# Designing a minibinder against a Balneola PhoU domain protein

The target is a PhoU domain-containing protein from Balneola sp. Its binding site is mostly helical, with a few loop residues, and mixes aliphatic and aromatic side chains with polar and charged ones.

Target sequence: MENRLTNKTMLQESKLNKLIASLNKLNHHILVMHNVIDTYVDVLMDLDPNSLEFVTDSYHKESLKYGELQKEIISLISSVETTEKENTIRSIVEYCESLGCFKIASDLEQLRVETKENANLMDQKHSKMINLLLFASSCNADTLKDIYSLADNNYKAYDASGQIDMNGIGIGLNHQV

Starting minibinder, 71 residues: MSKKLTKKEALELIKEYKKEYEKAAEDYKKAKEKLEKEGKDTDDFMFGPTIVLGALLVIAAANLFKAPKNP

Backbone model:
Amino acid sequence: MENRLTNKTMLQESKLNKLIASLNKLNHHILVMHNVIDTYVDVLMDLDPNSLEFVTDSYHKESLKYGELQKEIISLISSVETTEKENTIRSIVEYCESLGCFKIASDLEQLRVETKENANLMDQKHSKMINLLLFASSCNADTLKDIYSLADNNYKAYDASGQIDMNGIGIGLNHQV
Amino acid sequence: MSKKLTKKEALELIKEYKKEYEKAAEDYKKAKEKLEKEGKDTDDFMFGPTIVLGALLVIAAANLFKAPKNP
Repeated sequence: MENRLTNKTMLQESKLNKLIASLNKLNHHILVMHNVIDTYVDVLMDLDPNSLEFVTDSYHKESLKYGELQKEIISLISSVETTEKENTIRSIVEYCESLGCFKIASDLEQLRVETKENANLMDQKHSKMINLLLFASSCNADTLKDIYSLADNNYKAYDASGQIDMNGIGIGLNHQV
Repeated sequence: MSKKLTKKEALELIKEYKKEYEKAAEDYKKAKEKLEKEGKDTDDFMFGPTIVLGALLVIAAANLFKAPKNP
């Protein structure tokens, strides 16, 4: 007599194949993100302001695609009916193995490992990029004379009895302690 | 797609998004480490929010570098 694989596995095979396809897409897109992040860091290190808009737009576009792929995969993982209350890719692999669906389980396990490794590397690169960007932003803000010149005008708000006359030139630099 | 902000507006957004990014990154790291110490599955953590939150921060910072002058 036919085993339990005839009907139940066939009903979910389409979902599992979509999950495999989406994980392939995500894994390839993570490699795109590696390149985009590396390029962004290069532009920041060279302080090339003319390229900055282009790499920012590229990073933004690809990050949005990454977010949409994440959302799709989370939905697909949740849609697979297993014995678990909450699915993970690992729990789906184990479920497929328990049903004797070893090809699907092997494909998912390979993608799980590859995607996890590539995502971990992406997270390391991304953290470095963000730290570099925040450092560069801090330096830019500290050296922007237009902003500090406008703040300098605020110190002239004292009344006449305690008036502090500015000498009209770069007073903030002269008061460093 | 770029959105033009004043330097003051860009600095305010950087400060706000930096705080959200750092909190999300720390929470994600702590949750992942906890699961790893318990020998549990960490697959869901490749789906953390830090890339998407980082995109908002990157856009705000890029406007700081491009802002031509205060209005």

The binder has two helices joined by a loop, and each variant is made from the best design so far and compared with it. All structures and binding effects here are predicted by computation, not measured.

## The middle of helix 2

Val58Met, in the binder's helix 2, is predicted to favor binding. Valine lies against target Tyr40, Thr56, Tyr59 and Leu133; methionine keeps these neighbors and also reaches Met129. A longer, unbranched side chain may fit this space better, although the binder also shifts, bringing its Phe45 onto target Leu26 and Ile73 and losing the salt bridge from its Asp43 to target Arg112. Met58 is carried forward.

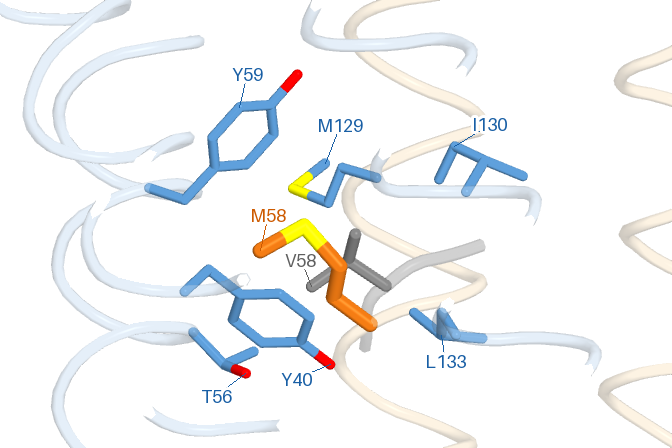
Val58Met near target Tyr40, Thr56, Tyr59, Met129 and Leu133, with the old side chain gray, the new one orange and target residues blue. Each close-up shows one of several predicted models, with close polar atoms joined by dashes; some don't hold up in repeat predictions, and the text doesn't count them.

Against the best design so far, Ala55Tyr wins on predicted affinity by a wide margin. Alanine at this helix 2 position touches target Tyr59 and His60, and tyrosine extends the contact to Thr56. The ring probably covers surface that a methyl group leaves open. As the pose adjusts, binder Leu57 meets target Leu133 while binder Met58 leaves it. Tyr55 is kept.

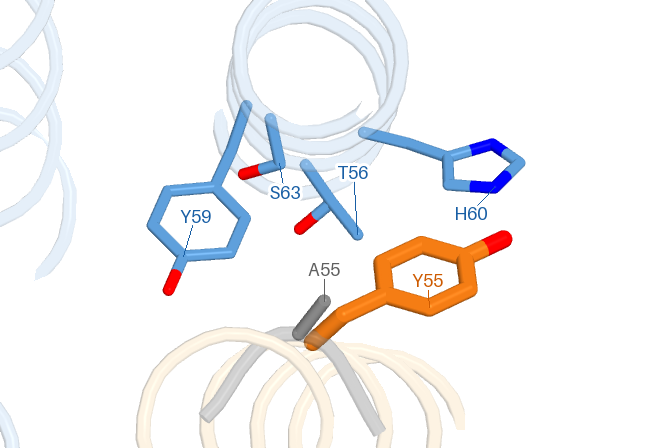
Ala55Tyr beside target Thr56, Tyr59, His60 and Ser63.

## Around target Leu133 and Leu134

The Lys18Trp variant is predicted to be a much weaker binder than the best design so far. Either side chain reaches from helix 1 to target Leu134, so the local contact does not explain the drop. The binder moves, and its loop loses contacts with target Leu26, Ile89 and Lys116, suggesting that the bulky indole is accommodated at a cost elsewhere. Lys18 stays.

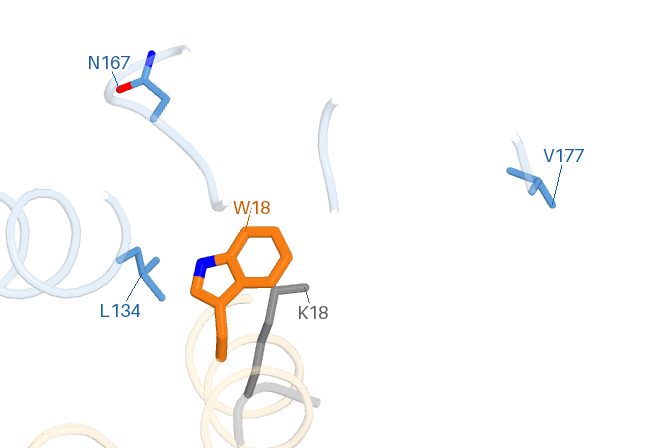
Lys18Trp with target Leu134, Asn167 and Val177.

Late in the binder's helix 2, Phe65Trp decreases computed affinity. Phenylalanine rests on target Leu47, Leu52 and Ala136, and tryptophan adds Pro49 and Ser137. However, the pose changes, and the binder's loop loses its hydrogen bond to target Tyr66 and contacts with Lys116 and Asp123. Those losses may outweigh the extra local packing, and the swap is dropped.

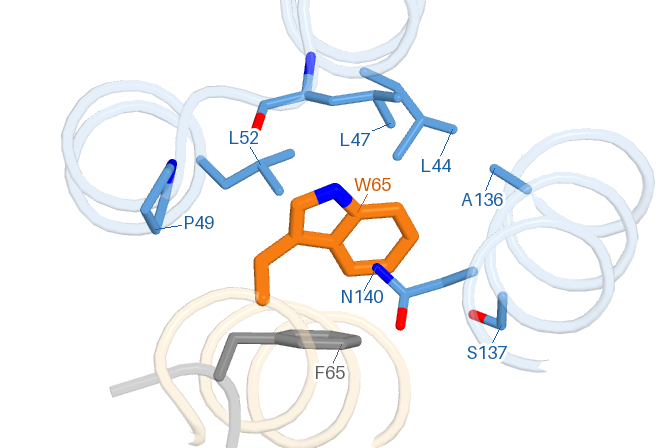
Phe65Trp among target Leu47, Pro49, Leu52, Ala136 and Ser137.

Leu57Met is a predicted setback. Both side chains sit on helix 2 against target Ile130 and Leu133, and the only contact lost is a distant hydrogen bond from the backbone of binder Met46 to target Tyr66. The contacts offer little explanation, though branched leucine may fit more snugly than flexible methionine. Leu57 is retained.

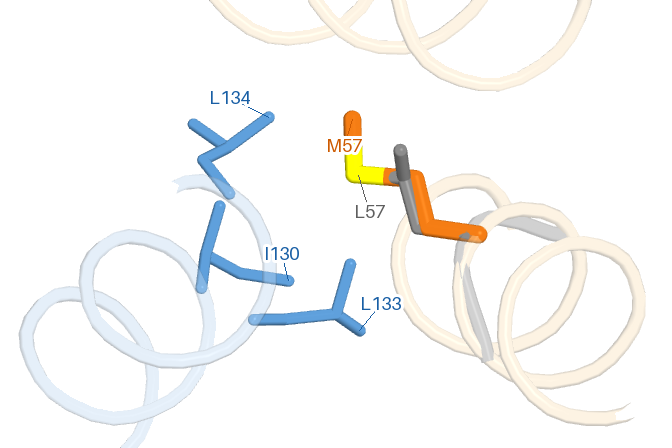
Leu57Met next to target Ile130, Leu133 and Leu134.

## Along helix 2 and the adjoining loop

Modelled with the target, the variant combining Phe45Tyr, Tyr55Ile and Phe65Tyr appears to be a weaker binder. In the loop, Phe45 contacts target Leu26, Gln70, Ile73 and Thr115, whereas Tyr45 only grazes Gln70 and loses the backbone hydrogen bond to it. Binder Ile55 keeps target Tyr59 and His60 but gives up Thr56. Binder Tyr65 gains target Pro49 and Asn140, plus a hydrogen bond to the backbone of Ala136. The losses plausibly dominate in the shifted pose, but no single swap can be blamed, and none is kept.

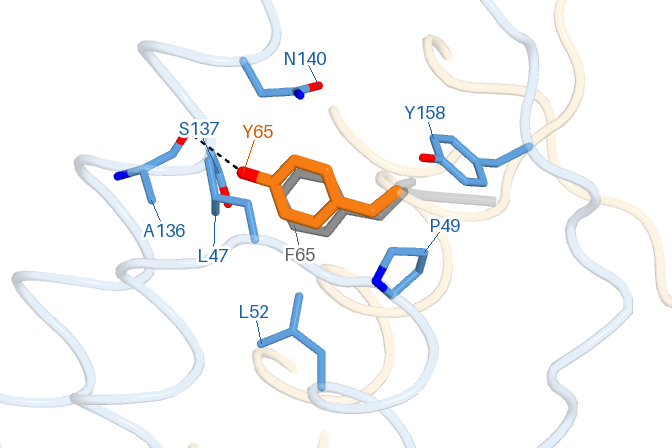
Phe65Tyr near target Leu47, Pro49, Leu52, Ala136 and Asn140, with the old binder laid onto the new pose.

Together, Ile51Leu, Met58Leu and Leu64Tyr in helix 2 are predicted to strongly disfavor binding. Beforehand, binder Ile51 lies against target Tyr59, Tyr66 and Met122, binder Met58 against target Tyr40, Thr56, Tyr59 and Met129, and binder Leu64 against target Ser137. The variant cannot be placed reliably on the target, so its contacts are unknown and the swaps cannot be judged separately. All are discarded.

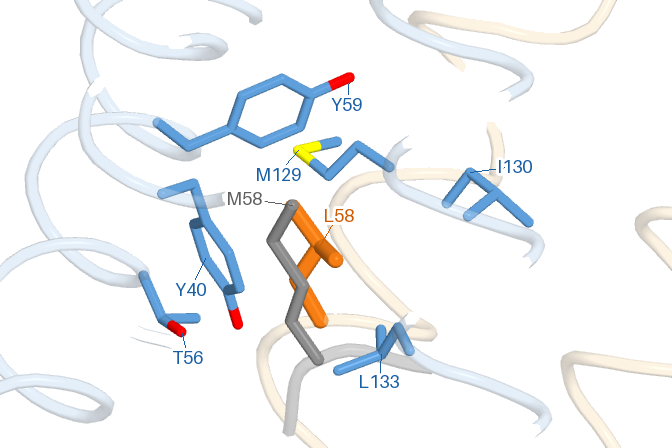
Met58Leu with target Tyr40, Thr56, Tyr59 and Met129.

The variant with Lys18Phe, Met46Ala and Leu64Thr loses heavily on predicted affinity. In the binder's loop, Met46 touches target Met122, Asp123 and His126, while binder Lys18 and Leu64 meet target Leu134 and Ser137 respectively. No dependable arrangement emerges after the swaps. Altering both helices and the loop may remove too much support at once, and the best design so far stands.

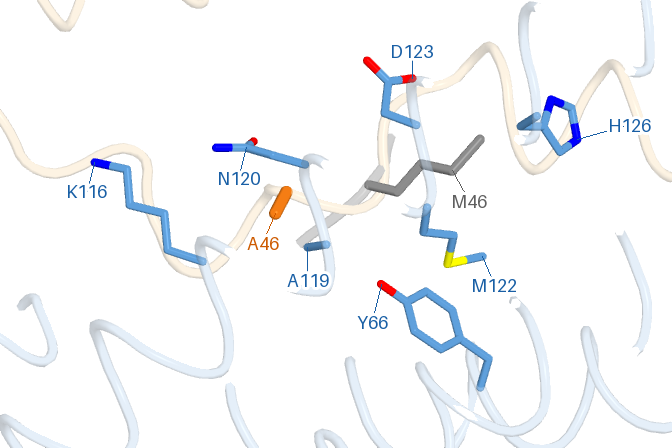
Met46Ala near target Tyr66, Met122, Asp123 and His126, with the variant laid onto the earlier design's pose.

The Ala61Gly variant is expected to bind more weakly than the best design so far. The alanine methyl group rests on target Leu133, which glycine hardly reaches, and binder Leu57 also loses Leu133 as the pose moves. Lost packing and glycine's tendency to loosen a helix are both plausible causes. Ala61 remains in helix 2.

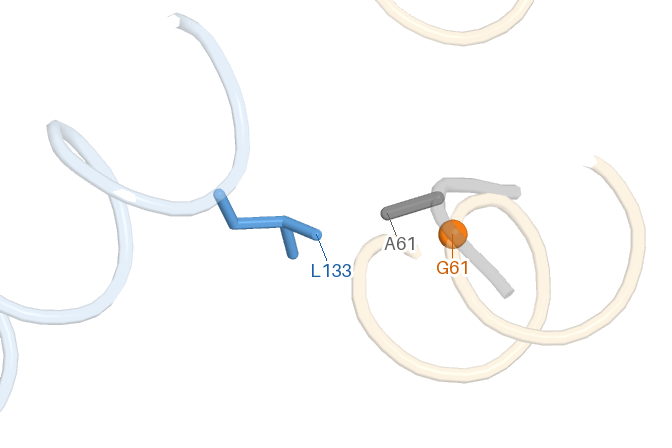
Ala61Gly beside target Leu133, with the old binder superimposed on the new pose.

## The loop and the end of helix 2

Within the binder, Lys15Glu, Asp43Phe and Asp44Leu together increase predicted affinity. Position 15, in helix 1, has no lasting target contact in either form. In the loop, Asp43 touches target Thr88 and Ile89, whereas Phe43 settles among target Leu23, Leu26, Ile89, Arg112, Thr115, Lys116 and Ala119, with its backbone hydrogen-bonded to Tyr66 and Gln70. Binder position 44 trades target Lys116 for Ile73, Ile74 and Ile89, and its backbone also bonds to Gln70.

Nonpolar side chains probably suit this aliphatic surface better than carboxylates, which are costly to bury. Still, the swaps arrive together, and binder Lys32 also gains a salt bridge with target Asp123. All three swaps are carried forward.

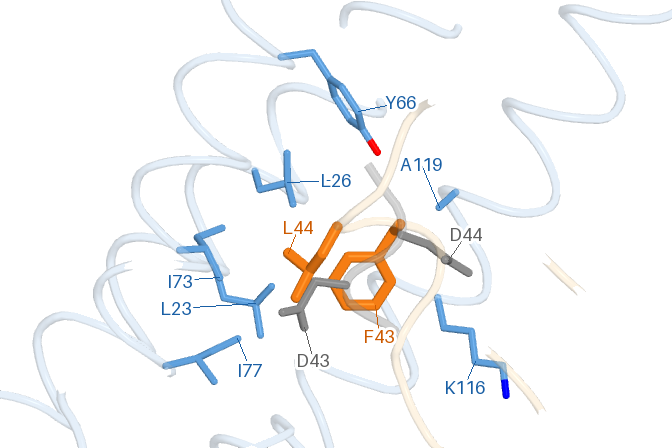
Asp43Phe and Asp44Leu near target Leu23, Leu26, Tyr66, Ile73 and Lys116, with the old binder laid onto the new pose.

Leu64Gln amounts to a large predicted setback. Leucine, late in helix 2, lies against target Ser137, while glutamine only brushes Thr143. The binder shifts, separating its Phe65 from target Ala136 and its Tyr21 from target His126. Although serine is polar, leucine's nonpolar bulk seems to help seat this end of the helix, and Leu64 stays.

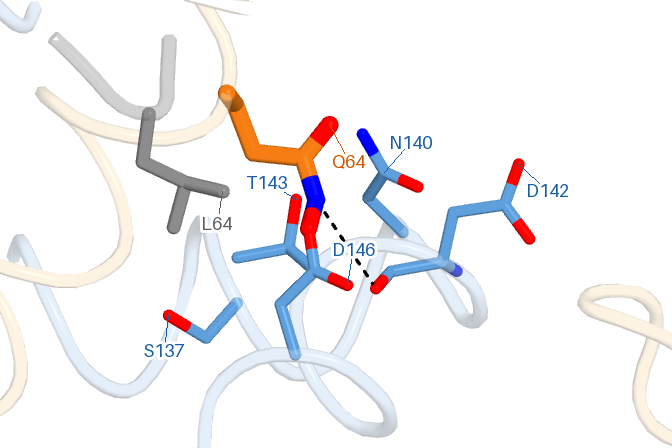
Leu64Gln with target Ser137, Asn140 and Thr143.

In the modelled complex, the variant with Met46Ser and Pro68Lys appears to be a stronger binder. Loop residue Met46 by now touches only target Tyr66, and serine replaces that with a faint contact to Gln70. Binder Pro68 has no steady partner, whereas Lys68 hydrogen-bonds to the backbone of target Cys139. Its neighbor Lys69 gains a salt bridge with target Asp48 and contact with Pro49. This points to the end of helix 2 as the source of the gain, though neither swap is tested alone. Both are kept.

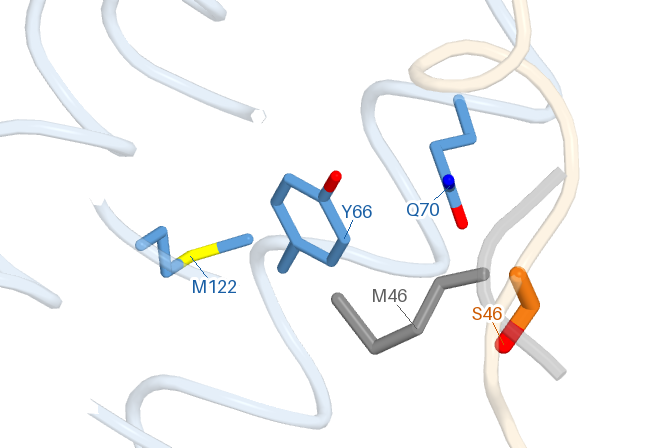
Met46Ser near target Tyr66, Gln70 and Met122.

## The helix 2 face near target Tyr40 and Leu133

Leu57Asn is computed to strongly disfavor binding. Leucine covers target Ile130 and Leu133, while asparagine makes only glancing contact with Tyr40 and Leu133. In the altered pose, target Tyr59 loses its hydrogen bond to the backbone of binder Ile51 and its packing with binder Tyr55. Taken with the methionine result, this suggests that position 57 depends on both leucine's shape and its nonpolar character. The swap is dropped.

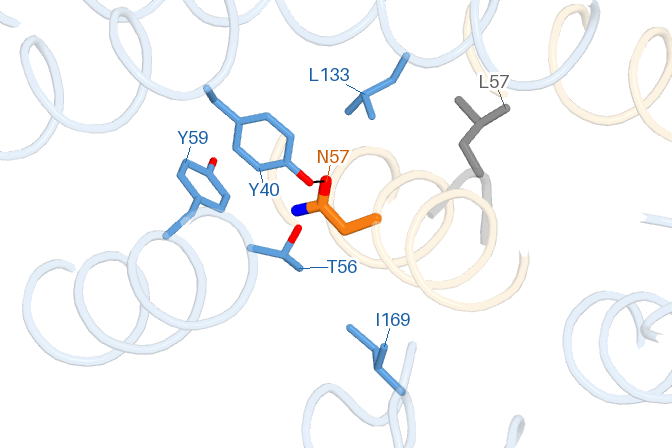
Leu57Asn near target Tyr40, Tyr59 and Leu133, with the old binder superimposed on the new pose.

Against the best design so far, the combination of Met58Gln, Ala62Leu and Leu64Tyr loses on predicted affinity. Binder Gln58 exchanges target Met129 for Leu133. Binder Leu62 presses on target Pro49, Leu52 and Glu53, which alanine scarcely reaches, and binder Tyr64 keeps leucine's contact with target Ser137. The salt bridge from binder Lys69 to target Asp48 disappears, perhaps because added bulk disturbs the helix end. None of the swaps is adopted.

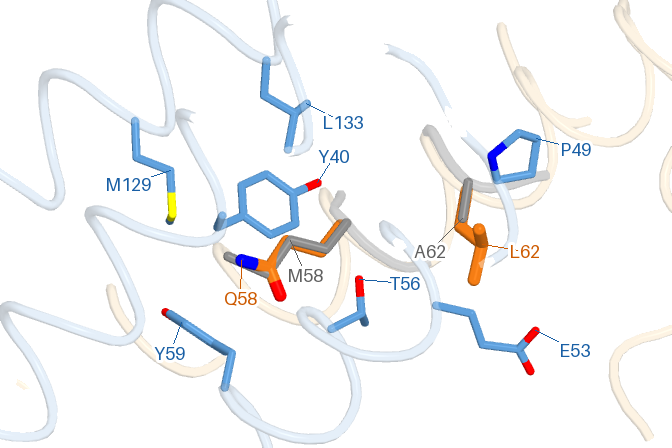
Met58Gln and Ala62Leu with target Tyr40, Pro49, Glu53, Met129 and Leu133.

With Met58Gln alone, predicted binding is about the same as for the best design so far. Glutamine keeps target Tyr40, Thr56 and Tyr59 and again trades Met129 for Leu133. It resembles methionine in length and flexibility, so reach may matter more here than polarity or the Met129 contact. The previous loss therefore probably involves Ala62Leu, Leu64Tyr or both. Met58 stays.

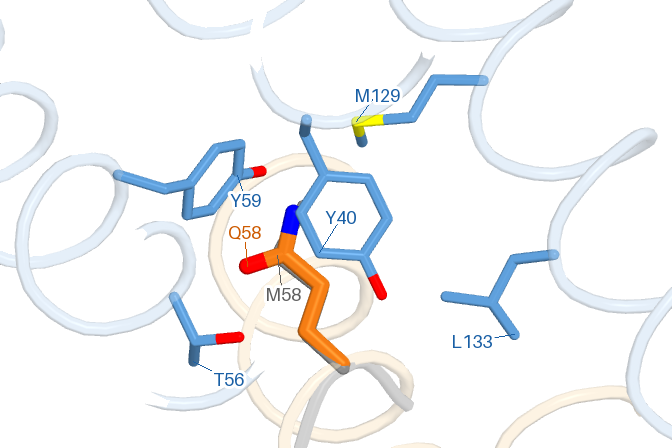
Met58Gln among target Tyr40, Thr56, Tyr59, Met129 and Leu133.

## The end of helix 1 and the loop

Within the binder's helix 1, Leu35Ala leaves computed affinity essentially unaltered. Neither side chain makes steady contact with the target. In the loop, binder Lys40 and Asp41 lose their salt bridges to target Glu86 and Arg112, while Asp41 gains packing and a hydrogen bond with target Ile89. These changes may offset each other or matter little. Leu35 is retained.

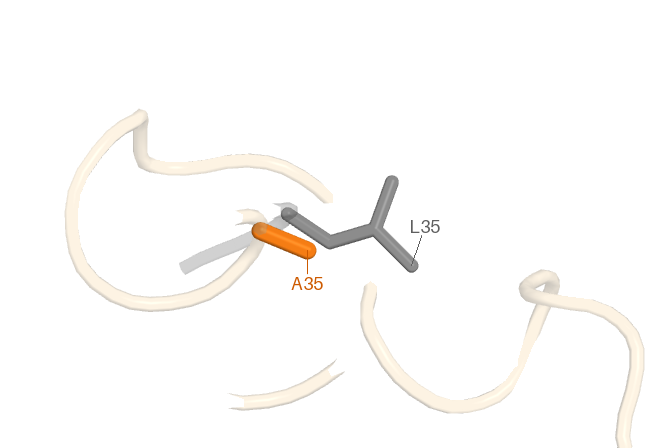
Leu35Ala, with no target residue close enough to be drawn.

Phe43Lys is predicted to be a major setback. Phenylalanine occupies the pocket around target Leu23, Leu26, Ile89 and Ala119, and with lysine the binder has no trustworthy placement. A positive charge would probably be hard to bury here, especially beside target Arg112 and Lys116, and a thin chain cannot reproduce the ring's packing. Phe43 stays.

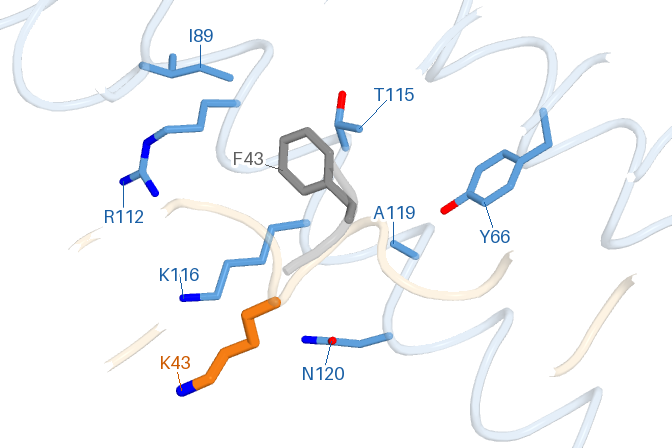
Phe43Lys near target Ile89, Arg112, Lys116 and Ala119, with the variant laid onto the earlier design's pose.

## The whole interface

The best design overall carries Lys15Glu, Asp43Phe, Asp44Leu, Met46Ser, Ala55Tyr, Val58Met and Pro68Lys. It is predicted to bind far better than the starting design, and its interface is modelled with confidence.

Final sequence: MSKKLTKKEALELIEEYKKEYEKAAEDYKKAKEKLEKEGKDTFLFSFGPTIVLGYLLMIAAANLFKAKKNP

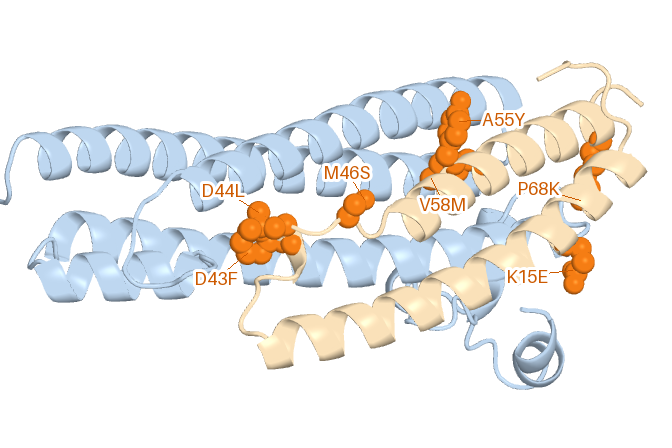
The final complex, with the target pale blue, the binder pale orange and side chains that differ from the start as orange spheres.

The predictions favor a binder that packs closely along helix 2: tyrosine at 55 over target Thr56, Tyr59 and His60, and a long, flexible methionine or glutamine at 58 toward target Tyr40. Binder Leu57 and Ala61 cover target Leu133, while binder Leu64 and Phe65 seat the helix near target Ser137 and Ala136.

In the loop, they favor phenylalanine at 43 in the pocket by target Leu23 and Leu26. Binder Leu44 against target Ile73 and Ile89, and binder Lys68 by target Cys139, also belong to favored variants, though their separate contributions are unknown.

The predictions argue against lysine at binder position 43, polar amides at 57 or 64, methionine at 57, glycine at 61 and tryptophan at 18 or 65. Extra bulk appears useful where there is room for it, and new local contacts need weighing against those lost elsewhere when the binder moves.